Researcher: A methionine sits on a helix at the binding site of our target, a pentatricopeptide repeat-containing protein from flowering plants (Mesangiospermae), possibly just one domain of it.

The target sequence is: MDYHLNKGDMKSVVYCVDRGMKKGKSHARIWLPPPNVVKSIMQYFEDKKDVNGAEKFIEVLKTVQPELPTEVFEALIRTYAASGKTSPGMRLRLKMENATVNEATEKLLDQVCAE

The starting binder, an 84-residue minibinder, is: SRDEFKSIILRILKKAARNEKQAGRIAKLLERVPDVVAASRSPRLFRELFSALRDLEDALSSGDPDDEKIERPMKKLRKILDAA

In silico complex, binder last:
Amino acid sequence: MDYHLNKGDMKSVVYCVDRGMKKGKSHARIWLPPPNVVKSIMQYFEDKKDVNGAEKFIEVLKTVQPELPTEVFEALIRTYAASGKTSPGMRLRLKMENATVNEATEKLLDQVCAE
Amino acid sequence: SRDEFKSIILRILKKAARNEKQAGRIAKLLERVPDVVAASRSPRLFRELFSALRDLEDALSSGDPDDEKIERPMKKLRKILDAA
């Protein structure tokens, strides 16, 4: 497990969560990842400064959840800021996702939305 | 309707993300769309707006488009928003 983390690392974690959500559907029961699992996975991507991994995980979550918790977007924004990467459309994205981020995250948006 | 505008805006933003400068131009223009949609009841305006948004999405789908490839749909969209 750990030696594979260096090669696209959270693909396995994201895949396991995606498979858990799909298995729940197949057994006629909707399985949603617990909020603490989602938080831990988003924190993992933030710690690794891995925007691409965080974005892929969010896409997986959106296949089973119509709205994502605001905390997911807050962690994503912190990940962009920590990596030095930008997403100029992030303010519009938050508006479309109906996500009102906290004050600490709001302060990062000028940096994250820079061109 | 509103869900459809939300969906196409999010898809455009995702596709534009490959080029941060281009994404900035696109995001600034798209910021006007929700307010125009909220303020209008014109089915003709909605059809024209949606058509321009689809044209922009299609232009962005062609791999790594330069500014010239998106310019026509951007201009079309800007005209519609300015007239609204």

How does the binder meet that methionine?

Modeller: All the structures and binding changes here come from computation, and none is measured. The target's Met96 lies against the binder's Lys6, Ile9 and Leu10 in helix 1 and Pro34 in helix 2. Each trial is compared with the parent sequence, meaning the best design so far.

Researcher: The first trial pairs L13V with E31I. The binder's Leu13, in helix 1, rests against the target's Leu92 and Arg93, while Glu31, in helix 2, also touches Leu92. Will these mutations let the binder engage the target more strongly?

Modeller: No, far less strongly, by prediction. No reliable bound arrangement emerges. Shortening one side chain and branching the other may spoil the fit around Leu92, but neither can be blamed individually.

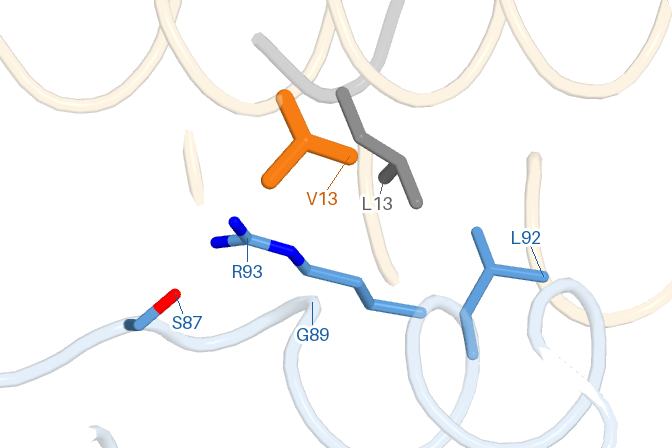
L13V near the target's Ser87, Gly89, Leu92 and Arg93, with the old side chain gray, the new one orange and target residues blue. Throughout, dashed lines are the polar contacts of just the one model drawn; only those that persist from model to model count as bonds in the text.

Researcher: Take E20Q with K28L. The binder's loop residue Glu20 hydrogen-bonds to the target's Thr86, and Lys28, in helix 2, has no lasting contact. Is the binder improved?

Modeller: It appears not; predicted binding worsens. Gln20 still bonds to Thr86, including its backbone, and Leu28 finds no partner. The binder's Leu30 loses contact with the target's Leu92, which may contribute, though the mutations' effects can't be separated.

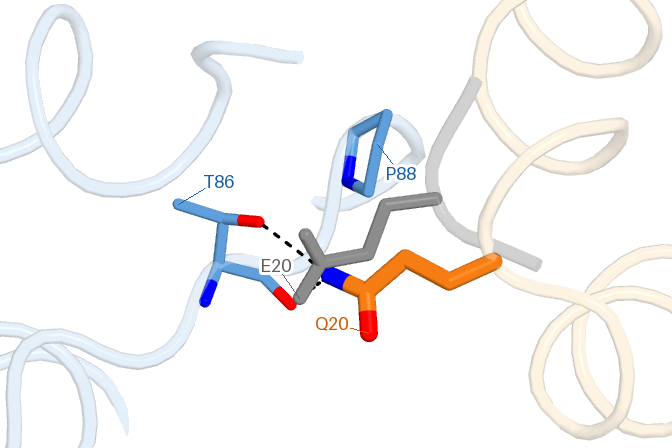
E20Q beside the target's Thr86 and Pro88.

Researcher: The binder's Ile9, in helix 1, nestles against the target's Leu92 and Met96. Does the I9L variant bind less well than the parent sequence?

Modeller: Yes, less well in the model. Leu9 only grazes Met96, and the Leu30 contact with Leu92 goes too. Leucine has the same volume as isoleucine but branches farther from the backbone, so shape probably matters here.

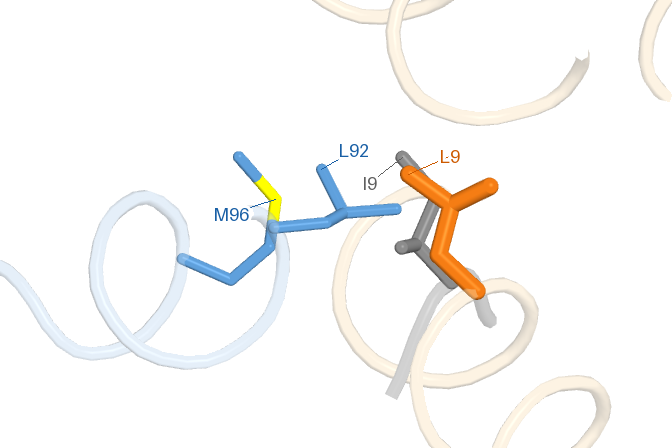
I9L with the target's Leu92 and Met96.

Researcher: Is I8A with K21V harmful or helpful? The binder's Ile8, in helix 1, has no regular target partner, and its loop residue Lys21 just brushes the target's Glu115.

Modeller: Harmful, the prediction suggests. Neither new residue holds the target, and the binder's Glu20 and Leu30 lose their contacts with Thr86 and Leu92. The cause could be poorer helix packing, the lost positive charge, or both.

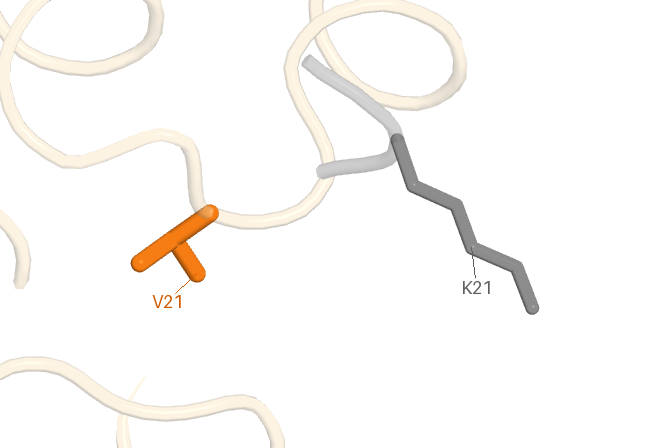
K21V, with the old binder laid onto the new pose and no target residue close enough to draw.

Researcher: The binder's Ala38, in helix 2, makes no sustained contact with the target. Up, down, or flat: binding after A38E?

Modeller: Flat, as computed. Glu38 also stays clear of the target, which probably explains why the charge is tolerated. The parent sequence is still the starting binder.

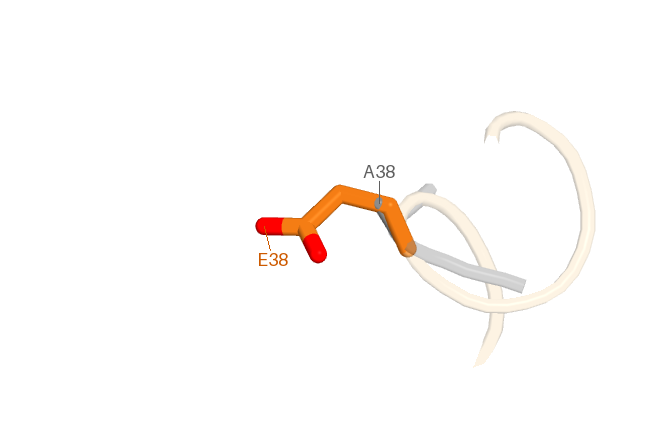
A38E, with no target residue near enough to show.

Researcher: The binder's Pro34, in helix 2, sits against the target's Met96. Would P34A disrupt binding?

Modeller: Yes, modelled binding suffers. Ala34 only skims Leu92 and Met96, and the binder's Glu20 loses its bond to Thr86. Proline's ring may supply both a snug surface and a backbone shape that alanine can't reproduce.

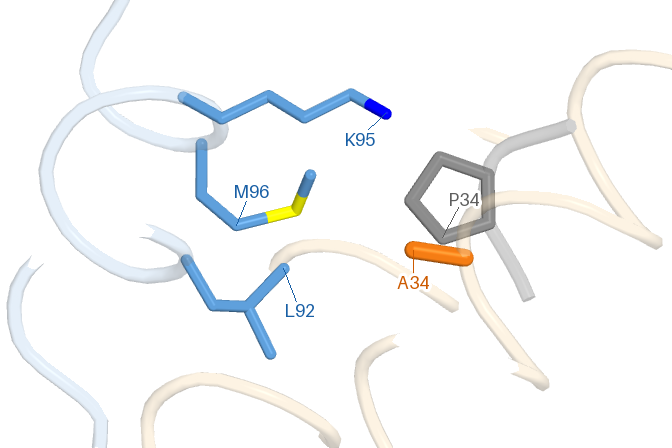
P34A near the target's Leu92, Lys95 and Met96.

Researcher: Consider L13R with A23L. The binder's Leu13 lies on the target's Leu92 and Arg93, and Ala23, in helix 2, meets the target's loop at Pro88. Will the pair strengthen engagement?

Modeller: No, predicted binding is far weaker, and the model can't place the binder with confidence. Arginine would put positive charge into nonpolar packing beside Arg93, while leucine might crowd Pro88. Either could be responsible.

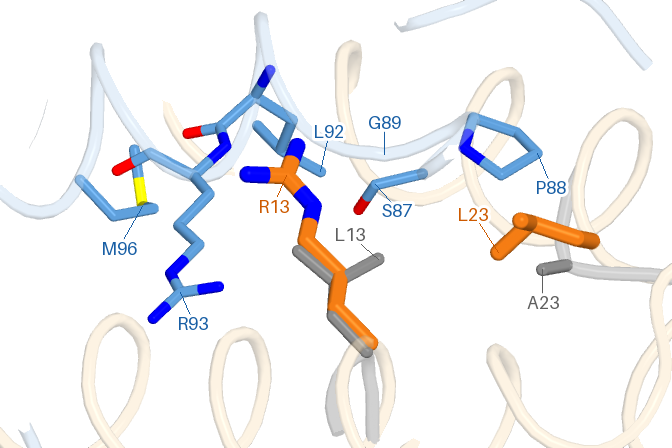
L13R and A23L, laid onto the earlier design's pose, with the target's Ser87, Pro88, Gly89, Leu92, Arg93 and Met96.

Researcher: A23V alone changes that same alanine facing the target's Pro88. Does it improve the binder?

Modeller: It appears not; computed binding worsens. Val23 still touches Pro88, but the bond from the binder's Glu20 to Thr86 disappears. The extra bulk may nudge the neighbouring loop out of position.

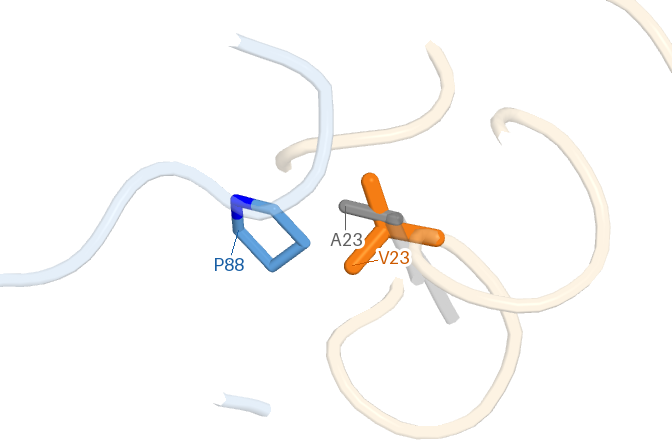
A23V against the target's Pro88.

Researcher: P34I replaces the binder's proline that contacts the target's Met96. Does this variant bind less well than the parent sequence?

Modeller: Yes, much less well in the prediction, with no convincing complex. Since both alanine and isoleucine fall short, nonpolar character alone seems insufficient. The site probably depends on proline's compact ring or its effect on the helix.

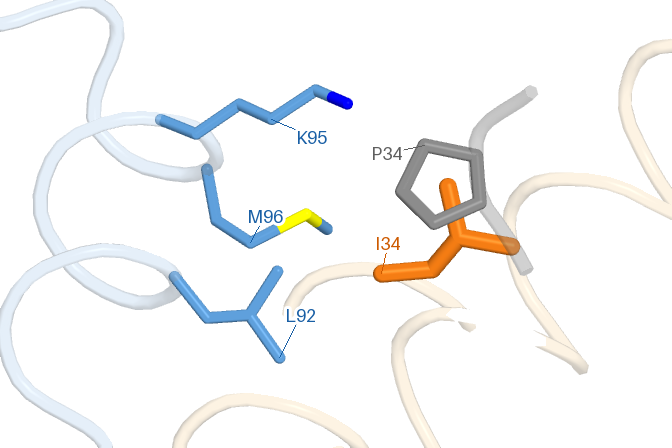
P34I with the target's Leu92, Lys95 and Met96.

Researcher: What about A23V together with E31K? The binder's Ala23 touches the target's Pro88, and Glu31 leans on Leu92. Harmful or helpful?

Modeller: Very harmful, apparently: no dependable binding pose is predicted. A23V alone costs less, so E31K seems to add damage, at least in this combination. Reversing the charge near the target's Lys95 and Arg93 could be why. None of the mutations so far is kept.

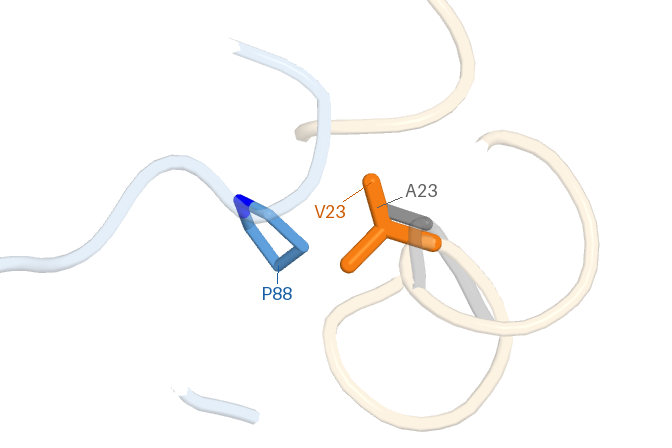
A23V by the target's Pro88, with the variant laid onto the earlier design's pose.

Researcher: Next is A17E with K28R. Neither the binder's Ala17, in helix 1, nor Lys28, in helix 2, touches the target consistently. Does binding go up, go down or stay flat?

Modeller: Up, by prediction. Glu17 hydrogen-bonds to the target's Ser87. Arg28 bonds to the backbone of Pro88 and forms a salt bridge with Glu115. The binder's Ala27 also settles against Pro88, while the Glu20 and Leu30 contacts lapse. Glutamate's reach and arginine's broad hydrogen-bonding tip plausibly suit this loop, though the credit can't be divided. This becomes the parent sequence.

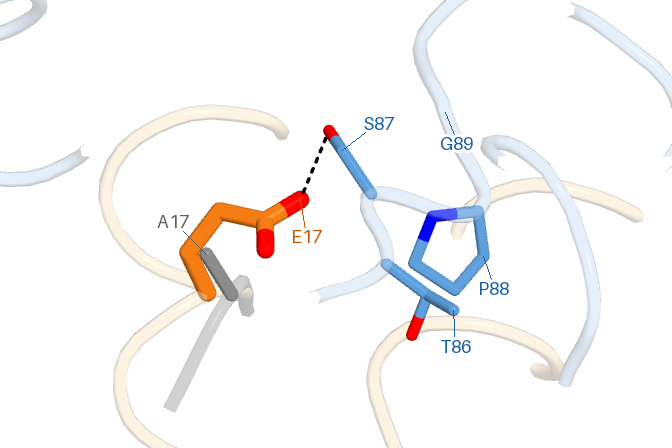
A17E beside the target's Thr86, Ser87, Pro88 and Gly89.

Researcher: The binder's Gly24, in helix 2, makes only glancing contact with the target's Pro88 and Glu115. Would G24Y disrupt binding?

Modeller: No, predicted binding looks undisturbed. Tyr24 lies against both residues, and the binder's Leu13 gains contact with the target's Gly89, but Arg28 loses its salt bridge. The gains and loss may cancel. Gly24 stays.

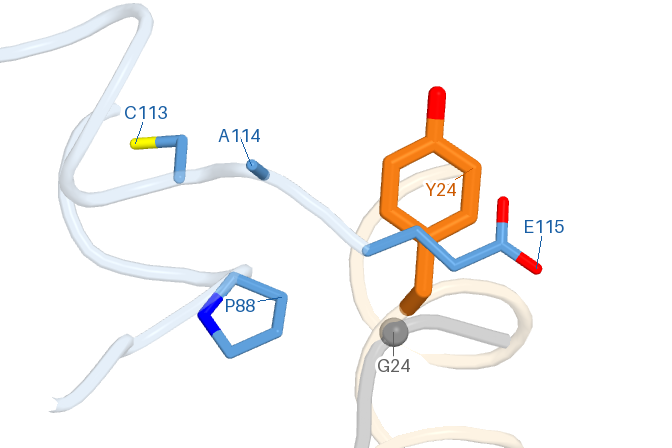
G24Y with the target's Pro88, Cys113, Ala114 and Glu115.

Researcher: The binder's Lys6, in helix 1, runs alongside the target's Met96. Will K6E make it engage more strongly?

Modeller: No, about as strongly in the model. Glu6 keeps the Met96 contact. That contact probably uses the carbon stem both side chains share, so the charge matters little. Lys6 is retained.

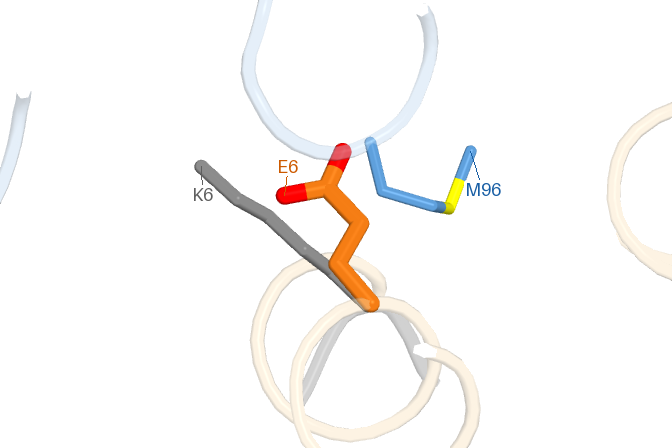
K6E next to the target's Met96.

Researcher: In the parent sequence, Leu10 of helix 1 contacts the target's Arg93, Met96 and Glu97. Is the binder improved by L10V?

Modeller: It appears so, computationally. Val10 keeps those partners, Leu13 reaches the target's Gly89, and Lys14 now lies against Arg93. A shorter side chain may let helix 1 settle closer. That seems to outweigh the like charges of Lys14 and Arg93 coming together, and the loss of a salt bridge from the binder's Asp35 to the target's Lys95. L10V joins the parent sequence.

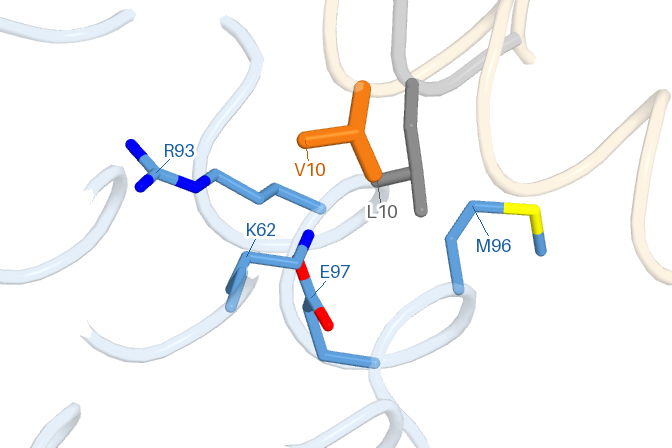
L10V among the target's Lys62, Arg93, Met96 and Glu97.

Researcher: Now combine A38E with G63P. The binder's Ala38, in helix 2, and Gly63, in a loop, both lack stable target contacts. Does this variant bind less well?

Modeller: No, it is expected to bind about as well. Neither replacement engages the target, and any stiffening of the loop by proline brings no evident benefit. Neither is carried forward.

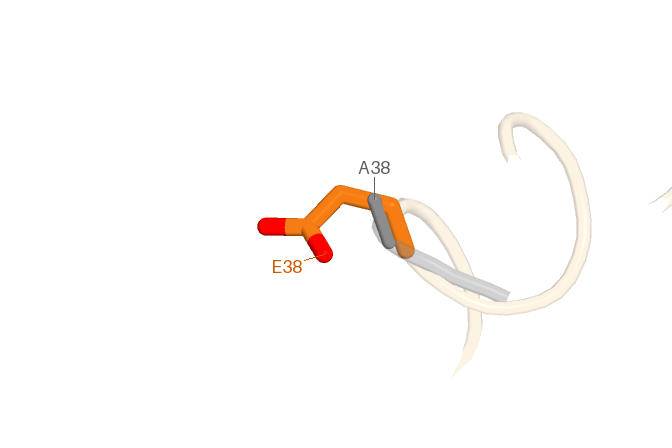
A38E from the paired mutations, with no target residue within drawing range.

Researcher: The binder's Arg28, in helix 2, pairs with the target's Glu115. Is R28A harmful or helpful?

Modeller: Markedly harmful, the model indicates. Ala28 can't reach the target, and Ala27 comes away from Pro88. Arginine probably anchors this part of helix 2. Yet G24Y loses the same salt bridge without a net cost, perhaps because tyrosine supplies substitute packing. Arg28 stays.

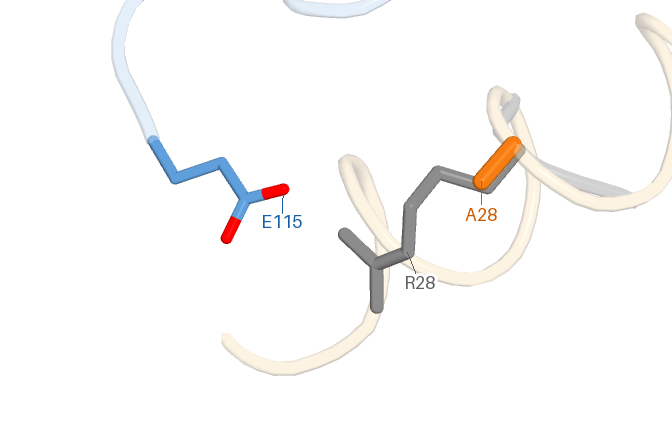
R28A and the target's Glu115.

Researcher: The binder's Phe50, in helix 3, has no persistent target contact. Up, down, or flat after F50E?

Modeller: Flat, by prediction. Glu50 stays off the interface, and Ala27 loses its Pro88 contact without apparent cost. Swapping an aromatic ring for a charge could still affect folding, which this result doesn't settle. Phe50 remains.

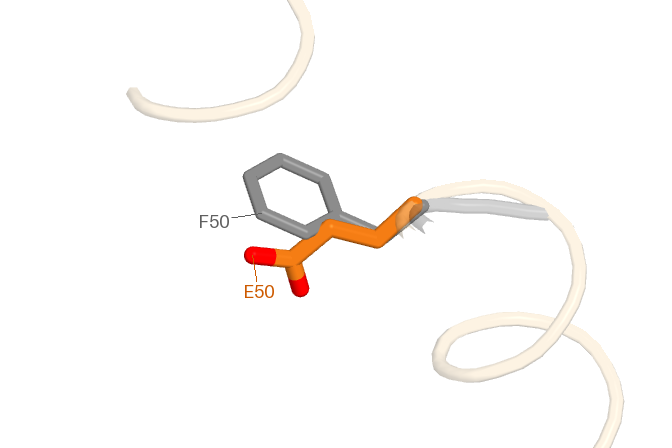
F50E, with no target residue close enough to draw.

Researcher: Would A38E alone disrupt binding in the current parent sequence, where Ala38 of helix 2 still has no target partner?

Modeller: No, computed binding is essentially unchanged. Glu38 again makes no lasting contact, consistent with a position outside the interface. It isn't adopted.

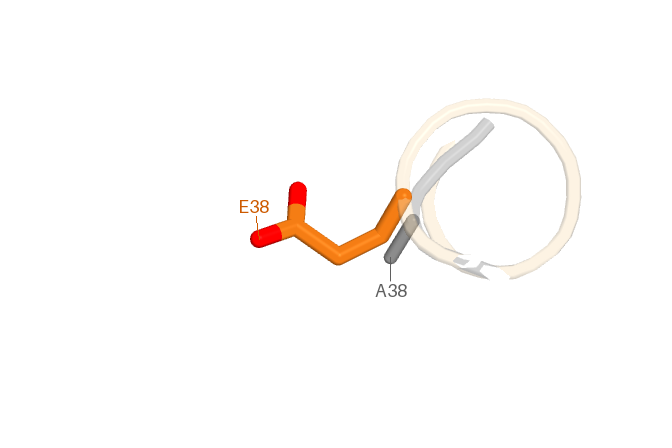
A38E alone, with no target residue nearby to show.

Researcher: Which design is best overall?

Modeller: The one carrying L10V, A17E and K28R. It has a confidently modelled interface and is predicted to bind far better than the starting binder.

Its sequence is: SRDEFKSIIVRILKKAERNEKQAGRIARLLERVPDVVAASRSPRLFRELFSALRDLEDALSSGDPDDEKIERPMKKLRKILDAA

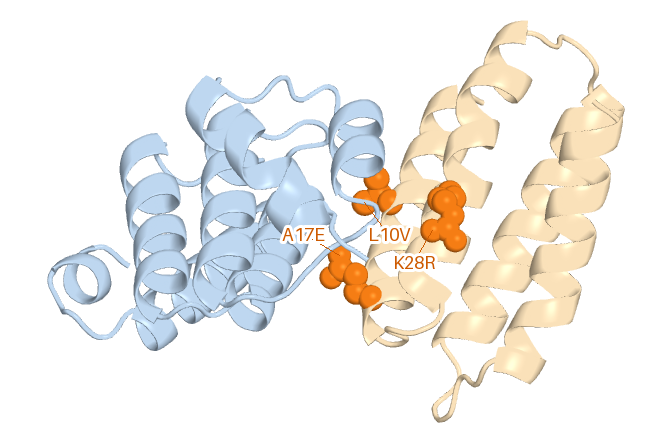
The whole final complex, with the target pale blue, the binder pale orange and side chains that differ from the start as orange spheres.

Researcher: What does this target want from a binder?

Modeller: The predictions favor closely fitted nonpolar packing over the target's Leu92, Arg93 and Met96. On the binder, that means isoleucine at 9, valine rather than leucine at 10, and proline at 34. Leu13 and Glu31 look worth keeping, though they change only in paired mutations. Position 6 accepts either lysine or glutamate.

Around the target's Pro88, they favor a small alanine at 23, with longer polar side chains nearby. The binder's Arg28 reaches Glu115, and in the final model Glu17 hydrogen-bonds to Tyr80 and Ser87, despite lying near the like-charged Glu55. The binder's Lys14 adds a salt bridge to the target's Glu59.

They argue against extra bulk at 23, replacing Pro34, trimming Arg28 to alanine and, more tentatively, positive charge at 13 or 31. The mutations at 38, 50 and 63, away from the interface, offer no predicted gain.